# Mutations in a minibinder against a DUF551 domain-containing protein

The binder covers a surface of the DUF551 domain-containing protein formed by short strands and neighboring loops. The strands present a proline and a tyrosine, while the loops contribute a tryptophan and a charged stretch near the C-terminus. All structures here are predicted, and every change in binding is calculated rather than measured.

Target sequence: MTNREKFAEKILDIACNGNWMAANKATLEPITCQELPCKDCLFYVLGKGCDRNEMKKWANSEYVEPPVDWSKVAVDTPILVRDSANLEWTKRYFAKYENGSVFTWSDGATSWSGEGCTTAWKLAKLPERSSNGEINRKQSGMD

Starting binder, 91 residues: DILDLPESEFEGLSADEVREINAALARAWVRGDDEAYRRALELMQAAVRNIDRIPLDYRVQALYHFANSFRFDGLTAQADEAERLAREYAQ

Co-folded model of the target and the binder:
Amino acid sequence: MTNREKFAEKILDIACNGNWMAANKATLEPITCQELPCKDCLFYVLGKGCDRNEMKKWANSEYVEPPVDWSKVAVDTPILVRDSANLEWTKRYFAKYENGSVFTWSDGATSWSGEGCTTAWKLAKLPERSSNGEINRKQSGMD
Amino acid sequence: DILDLPESEFEGLSADEVREINAALARAWVRGDDEAYRRALELMQAAVRNIDRIPLDYRVQALYHFANSFRFDGLTAQADEAERLAREYAQ
């Protein structure tokens, strides 16, 4: 998914409100140019000014989700886990974040329903949500 | 099987049986069993409708866990109602 695709509604809103589009260097997200200092804009090139080629480059680049702060994820949050990038994602319920590792409850267990057994995983991510907040229950396997 | 539990049997459930309603949803999600998942959500909704028949000691905890499940599935209205009930019983 490109940034153009991810932010299509926001980009349209900026344009239809008569504003110039910028993107925040820190978040990589679109914002109205009027709300962002040029020094913080991804499309500003030192010594050149606002560069429309940087806008095109950003729009066509792959959207990268922000890293998850696992220390703030609630227990029993549904998550996706795997031990290698070449394995399919496995659905589990989050147990804890400890010593830099994400732990989940065993198989179909949660904190309320299991025997308390947990497993550490090398890779983890949050499930995608639709625009109405629904969890994508079909998000398993390779991306 | 907890997924076959009729509403007439909600009275007299043990703490473990109330927890098993939540567990059935979790297992269905983990295993990708869409029919079991939908059935478990229906059972949770039935449990909220019949919350006065579930033992008092478990109502607050059950309602918060059901609300969490509803919210993660995008059933915002059902989640808000379950949380409202939980707050009423917790006072």

Initially, the binder's Trp29 and Val30 lie against the strands, and Phe72 rests on target Pro78 and Ile135. Helices 2 and 4 flank target Trp112, and binder Asp73 forms a salt bridge with target Arg137. Each candidate is made from, and compared with, the best design so far.

## V30S and Q61W

Together, V30S and Q61W are predicted to impair binding severely. Val30 in helix 2 originally touches target Tyr93, Asp107 and Gly108, while Gln61 in helix 4 lies against Trp112. The candidate cannot be placed reliably, so its contacts are unknown. Lost nonpolar surface at 30 or excess bulk at 61 could be responsible, and both mutations are dropped.

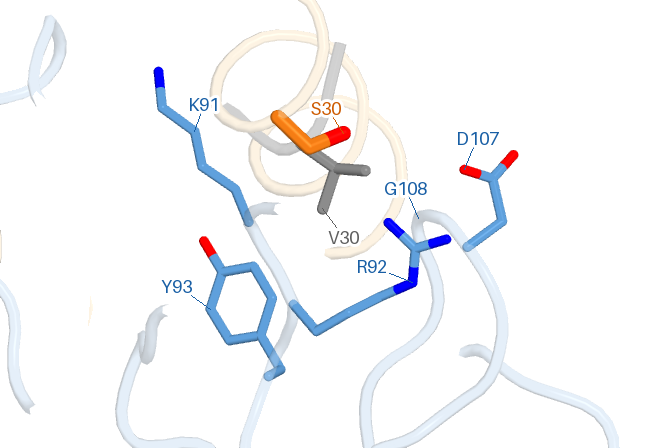
V30S, overlaid on the earlier pose near target Tyr93, Asp107 and Gly108, with the old side chain gray, the new one orange and target residues blue. Only one of the repeated predictions is pictured each time, with dashes for its possible hydrogen bonds; a bond that most other predictions lack is treated as absent in the text.

## R71A and D73N

The calculation strongly disfavors R71A with D73N in helix 4, and neither is kept. Arg71 only grazes target Arg129, whereas Asp73 pairs with Arg137. Removing that negative charge is a plausible cause, although no dependable pose emerges to support the inference.

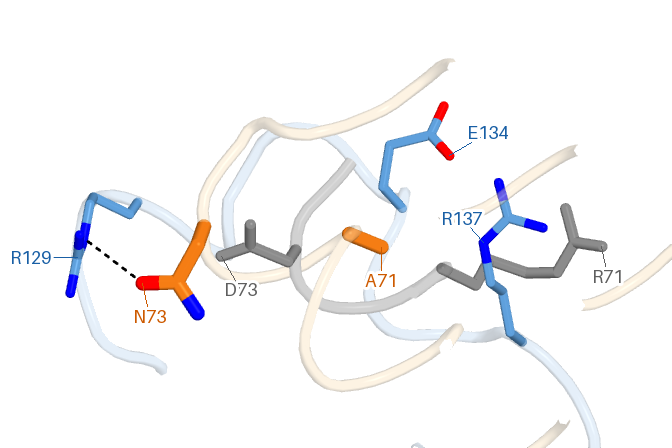
R71A and D73N beside target Arg129, Glu134 and Arg137.

## G12R and F72N

The candidate carrying G12R and F72N is expected to be a stronger binder and becomes the best design so far. Position 12, in helix 1, makes no lasting target contact with either residue. Asn72 retains the Pro78 contact, gives up Ile135, and hydrogen-bonds to the backbone of target Asp76, while its own backbone bonds to Arg129.

Binder Trp29 now reaches Ile135 and bonds to the backbone of Arg92, though Val30 loses Tyr93 and Asp107. A small amide seems well suited to the exposed backbone here, but a contribution from Arg12 cannot be excluded.

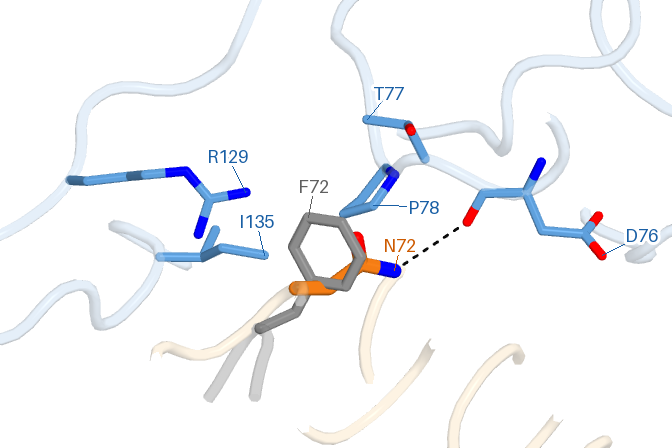
F72N near target Asp76, Pro78, Arg129 and Ile135.

## G32R and Q61D

G32R combined with Q61D is predicted to destabilize the complex, so both are discarded. Replacing the loop glycine with arginine adds a hydrogen bond to the backbone of target Trp89, but puts a positive charge against Lys91. The shorter Asp61 loses touch with Trp112, and a backbone bond between binder Gly74 and target Gly133 disappears. Repulsion and lost contacts may outweigh the new bond.

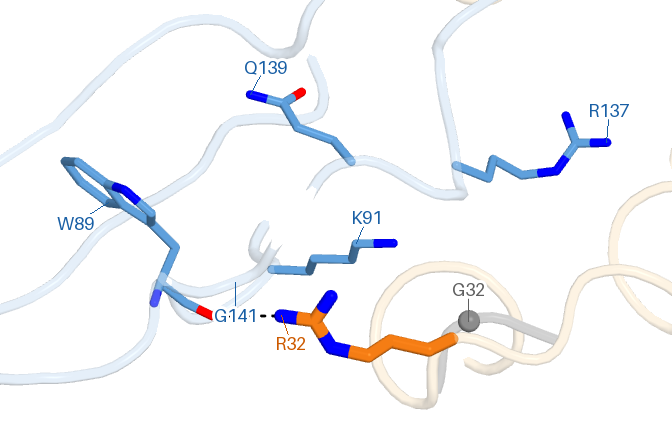
G32R near target Trp89, Lys91 and Arg137.

## N68T

On its own, N68T is predicted to improve binding, and it is carried forward. Both residues merely brush target Val75 and Asp76 from helix 4, so the contacts do not explain the gain.

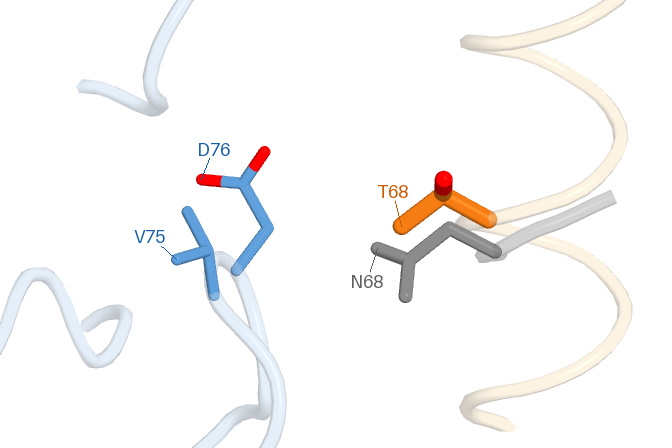
N68T beside target Val75 and Asp76.

## N72H and D73E

With N72H and D73E, the candidate is expected to be a much weaker binder and is set aside. His72 preserves the hydrogen bonds of Asn72 and adds contact with target Thr77. Glu73 keeps the Arg137 salt bridge, but loses the aspartate's bond to the Ile135 backbone and its contact with Glu134. The larger side chains may fit less well, which suggests that charge alone is insufficient.

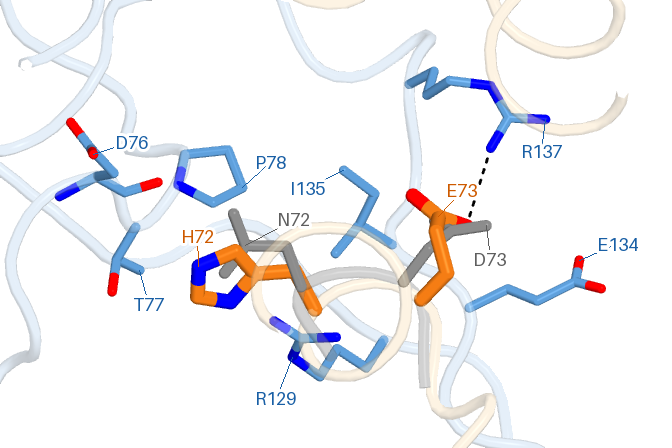
N72H and D73E near target Asp76, Thr77, Pro78, Ile135 and Arg137.

## W29Q and D73W

A large loss of stability is predicted for W29Q with D73W, and neither is retained. Trp29 spans target Pro78, Leu80, Lys91, Tyr93, Pro127, Ile135 and Arg137, a surface that glutamine could hardly cover. Tryptophan at 73 also removes the charge that pairs with Arg137. The resulting pose is too uncertain to interpret.

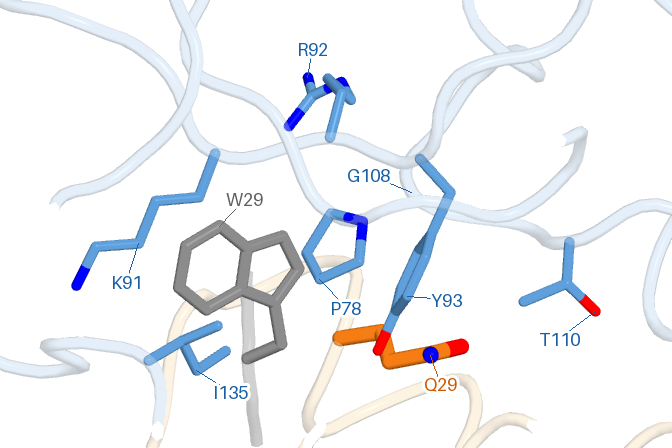
W29Q, overlaid on the earlier pose near target Pro78, Lys91, Arg92, Tyr93 and Ile135.

## R19K and V30A

R19K and V30A, both in helix 2, are heavily disfavored by the calculation and are dropped. Arg19 lies against target Trp112, which lysine scarcely reaches. Alanine likewise reduces the Val30 contact with Gly108 to a light touch. The flat guanidinium group and branched valine probably fill these sites better.

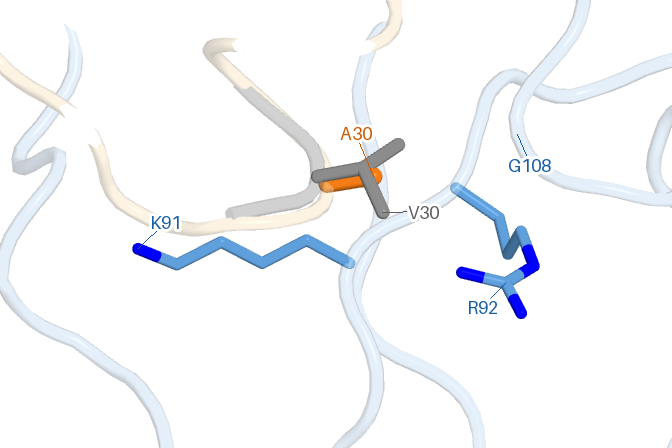
V30A near target Lys91, Arg92 and Gly108.

## A26I and G74Q

Pairing A26I with G74Q is predicted to impair binding, leaving the best design so far unchanged. Ile26 extends the alanine's contact with target Tyr93 to Thr110 and Trp112. Gln74 presses against Arg129 and Gly133, where the loop glycine only skimmed Asn132 and Gly133. Added contact does not explain the decline, though crowding or reduced loop flexibility might.

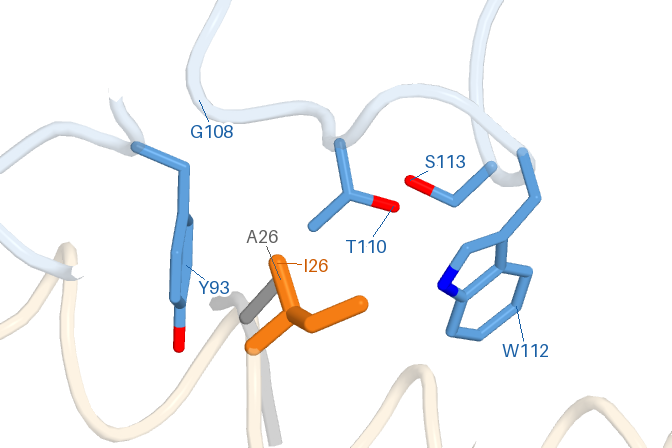
A26I near target Tyr93, Thr110 and Trp112.

## N22D and V30A

The combination of N22D and V30A is predicted to destabilize the complex greatly and is not adopted. Asp22 keeps the asparagine's hydrogen bond to target Thr110 and its contact with Trp112, against which binder Ala62 and Phe66 also settle. Ala30 again loosens the Gly108 contact. Its presence in two poorly faring candidates casts suspicion on it without isolating its effect.

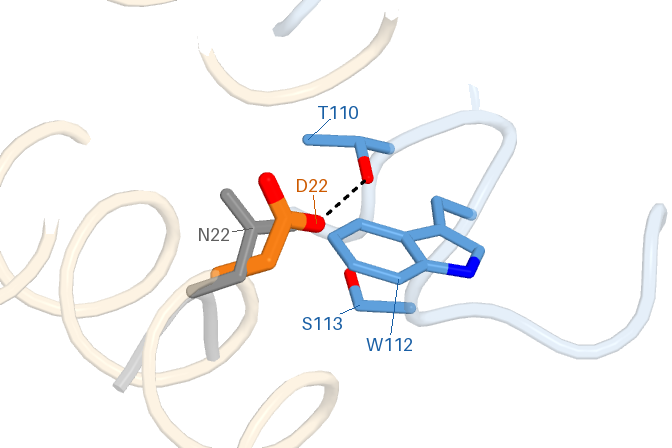
N22D near target Thr110, Trp112 and Ser113.

## Y37D and H65V

Far weaker binding is expected from Y37D with H65V, and both are discarded. In helix 3, Asp37 exchanges the tyrosine's packing against target Arg137 for salt bridges with Arg137 and Lys138. Val65, like histidine, touches Trp112. Binder Trp29 gains a bond to the Arg137 backbone but loses Leu80, Pro127 and its Arg92 bond. The new charge pairs apparently fail to offset this rearrangement.

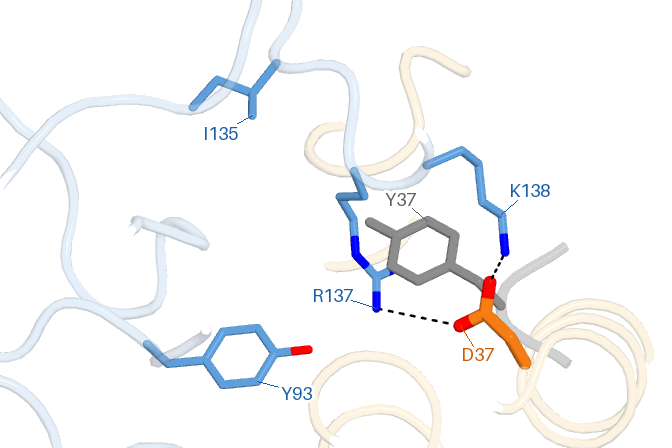
Y37D near target Ile135, Arg137 and Lys138.

## N72L

N72L alone is predicted to impair binding sharply, so asparagine stays. No reliable pose is found. Leucine is similar in size but cannot donate a side-chain hydrogen bond to the backbone of target Asp76, which supports a need for polarity here.

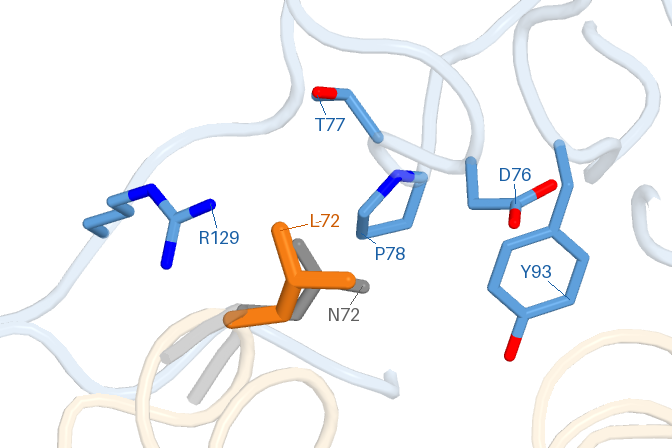
N72L near target Asp76, Pro78 and Arg129.

## T68W and N72L

The calculation also strongly disfavors T68W with N72L, and the pair is dropped. Trp68 lies against target Asp76 and Tyr93, making more contact than threonine, but Leu72 has none of the asparagine's contacts. Binder Ala26 and Val30 gain interactions with Tyr93, while Trp29 loses Leu80, Pro127 and the Arg92 bond. The added ring does not appear to compensate.

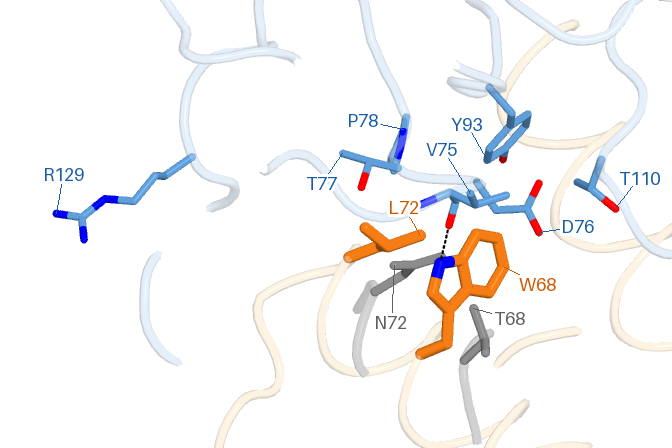
T68W and N72L near target Asp76, Pro78, Tyr93 and Arg129.

## L25F and Y37F

L25F with Y37F is expected to give a weaker binder, so neither is kept. Phe25 in helix 2 grazes target Tyr93 as leucine does, and Phe37 preserves the Arg137 contact. However, binder Ala26 and Val30 again engage Tyr93 as Trp29 loses Leu80, Pro127 and the Arg92 bond. These conservative mutations may act indirectly, by shifting helix 2.

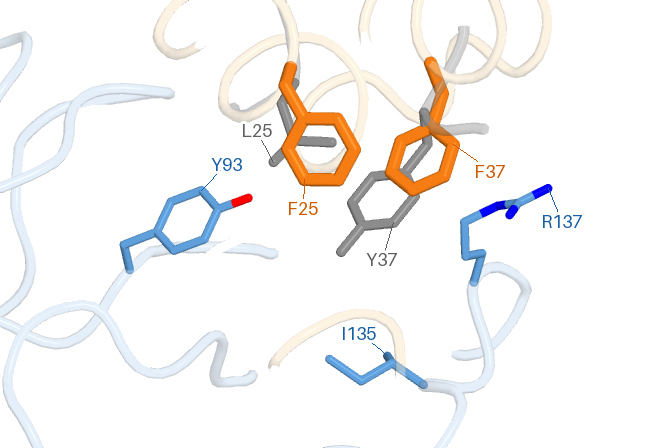
L25F and Y37F near target Tyr93, Ile135 and Arg137.

## M44I and Q61E

M44I and Q61E together are predicted to stabilize the complex, yielding a new best design so far. Position 44 in helix 3 stays out of contact. Gln61 now only skims target Trp112, whereas Glu61 lies against it and forms a hydrogen bond, and binder Ala62 and Phe66 join the packing. Glutamate plausibly offers a good acceptor for the indole NH with the reach that aspartate lacks, although Ile44 may also contribute.

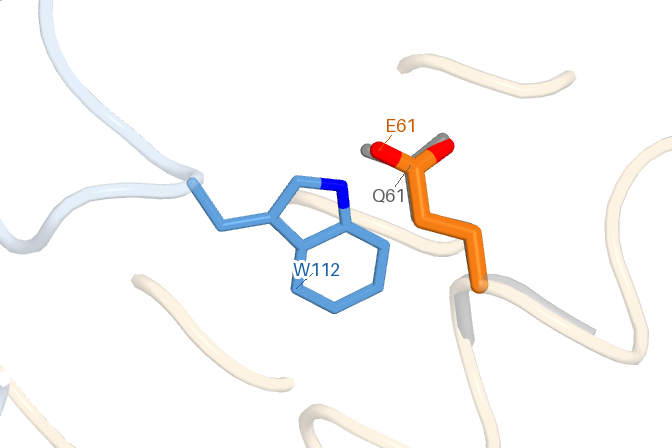
Q61E beside target Trp112.

## I21L and A86E

Predicted binding is essentially unchanged by I21L and A86E, which are not carried forward. Neither position, in helices 2 and 5 respectively, holds a contact with the target before or after. Binder Asn22 regains a hydrogen bond to target Thr110 without evident benefit.

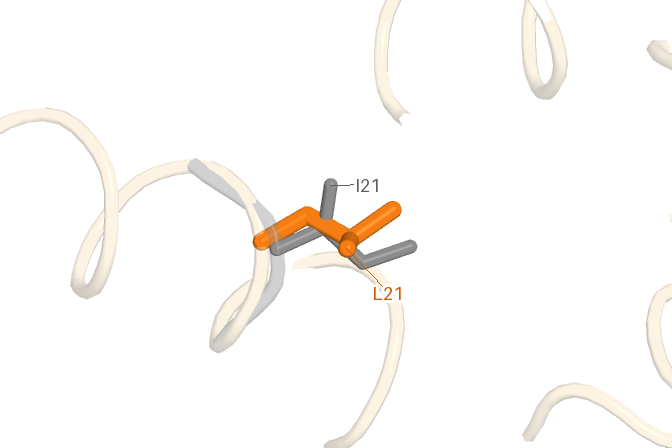
I21L, with no target residue close enough to be drawn.

## E11D and N22D

The candidate with E11D and N22D is disfavored by the calculation and set aside. Position 11 in helix 1 remains off the interface, and Asp22 touches target Trp112 just as asparagine does. The contacts offer no explanation, though a negative charge facing an aromatic ring may be unfavorable.

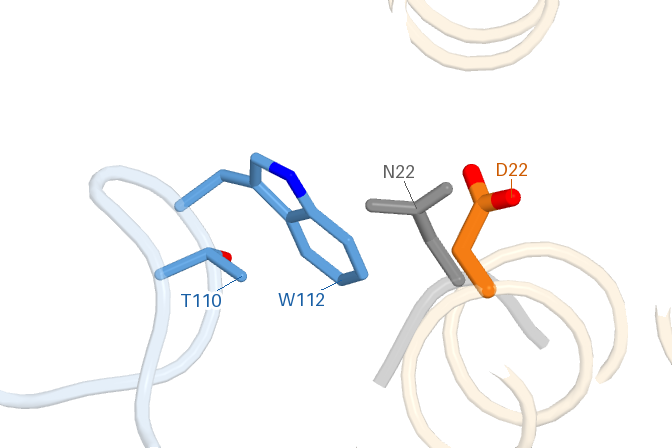
N22D near target Thr110 and Trp112.

## Y37S and D73M

Y37S and D73M are predicted to destabilize the complex substantially, and both are dropped. Ser37 loses the tyrosine's contact with target Arg137. Met73 only brushes the surrounding loop and loses the aspartate's bond to the Ile135 backbone. Binder Trp29 again gives up Leu80, Pro127 and the Arg92 bond, suggesting that its position depends on nearby contacts.

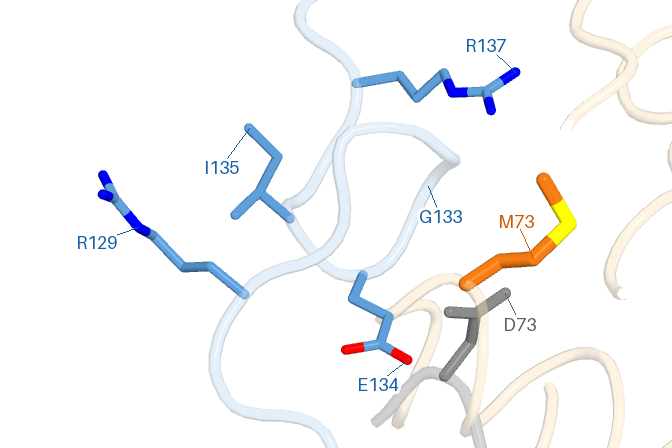
D73M near target Gly133, Glu134, Ile135 and Arg137.

## The final design

The best design overall carries G12R, M44I, Q61E, N68T and F72N. It is expected to bind far more strongly than the starting design, and its interface is modelled with confidence.

Final sequence: DILDLPESEFERLSADEVREINAALARAWVRGDDEAYRRALELIQAAVRNIDRIPLDYRVEALYHFATSFRNDGLTAQADEAERLAREYAQ

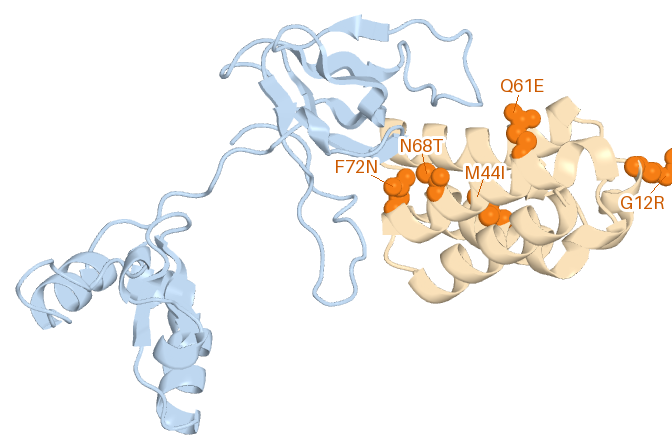
The final complex, with the target pale blue, the binder pale orange and side chains that differ from the start as orange spheres.

## What the target wants from a binder

The predictions favor a large aromatic residue at binder position 29, with tryptophan spanning the strands and bonding to the backbone of target Arg92. Beside it, they favor a small Ala26 against Tyr93 and a branched Val30 against Gly108. Target Trp112 is best surrounded by binder Arg19, a neutral Asn22, Ala62, His65 and Phe66, with Glu61 accepting a hydrogen bond.

Short polar side chains are preferred at the end of helix 4, where Asn72 and Asp73 bond to the backbones of target Asp76 and Ile135. Threonine is favored over asparagine at 68. Target Arg137 is met by the ring of binder Tyr37 and, in the final model, a salt bridge from Asp34.

The calculations argue most directly against leucine at 72. Because the other unfavorable mutations come in pairs, they warn more tentatively against shrinking residues 29, 30 or 37, replacing Asp73, adding bulk at 26 or 74, and placing positive charge beside target Lys91. Additional contacts are generally not favored when they come at the expense of those made by Trp29.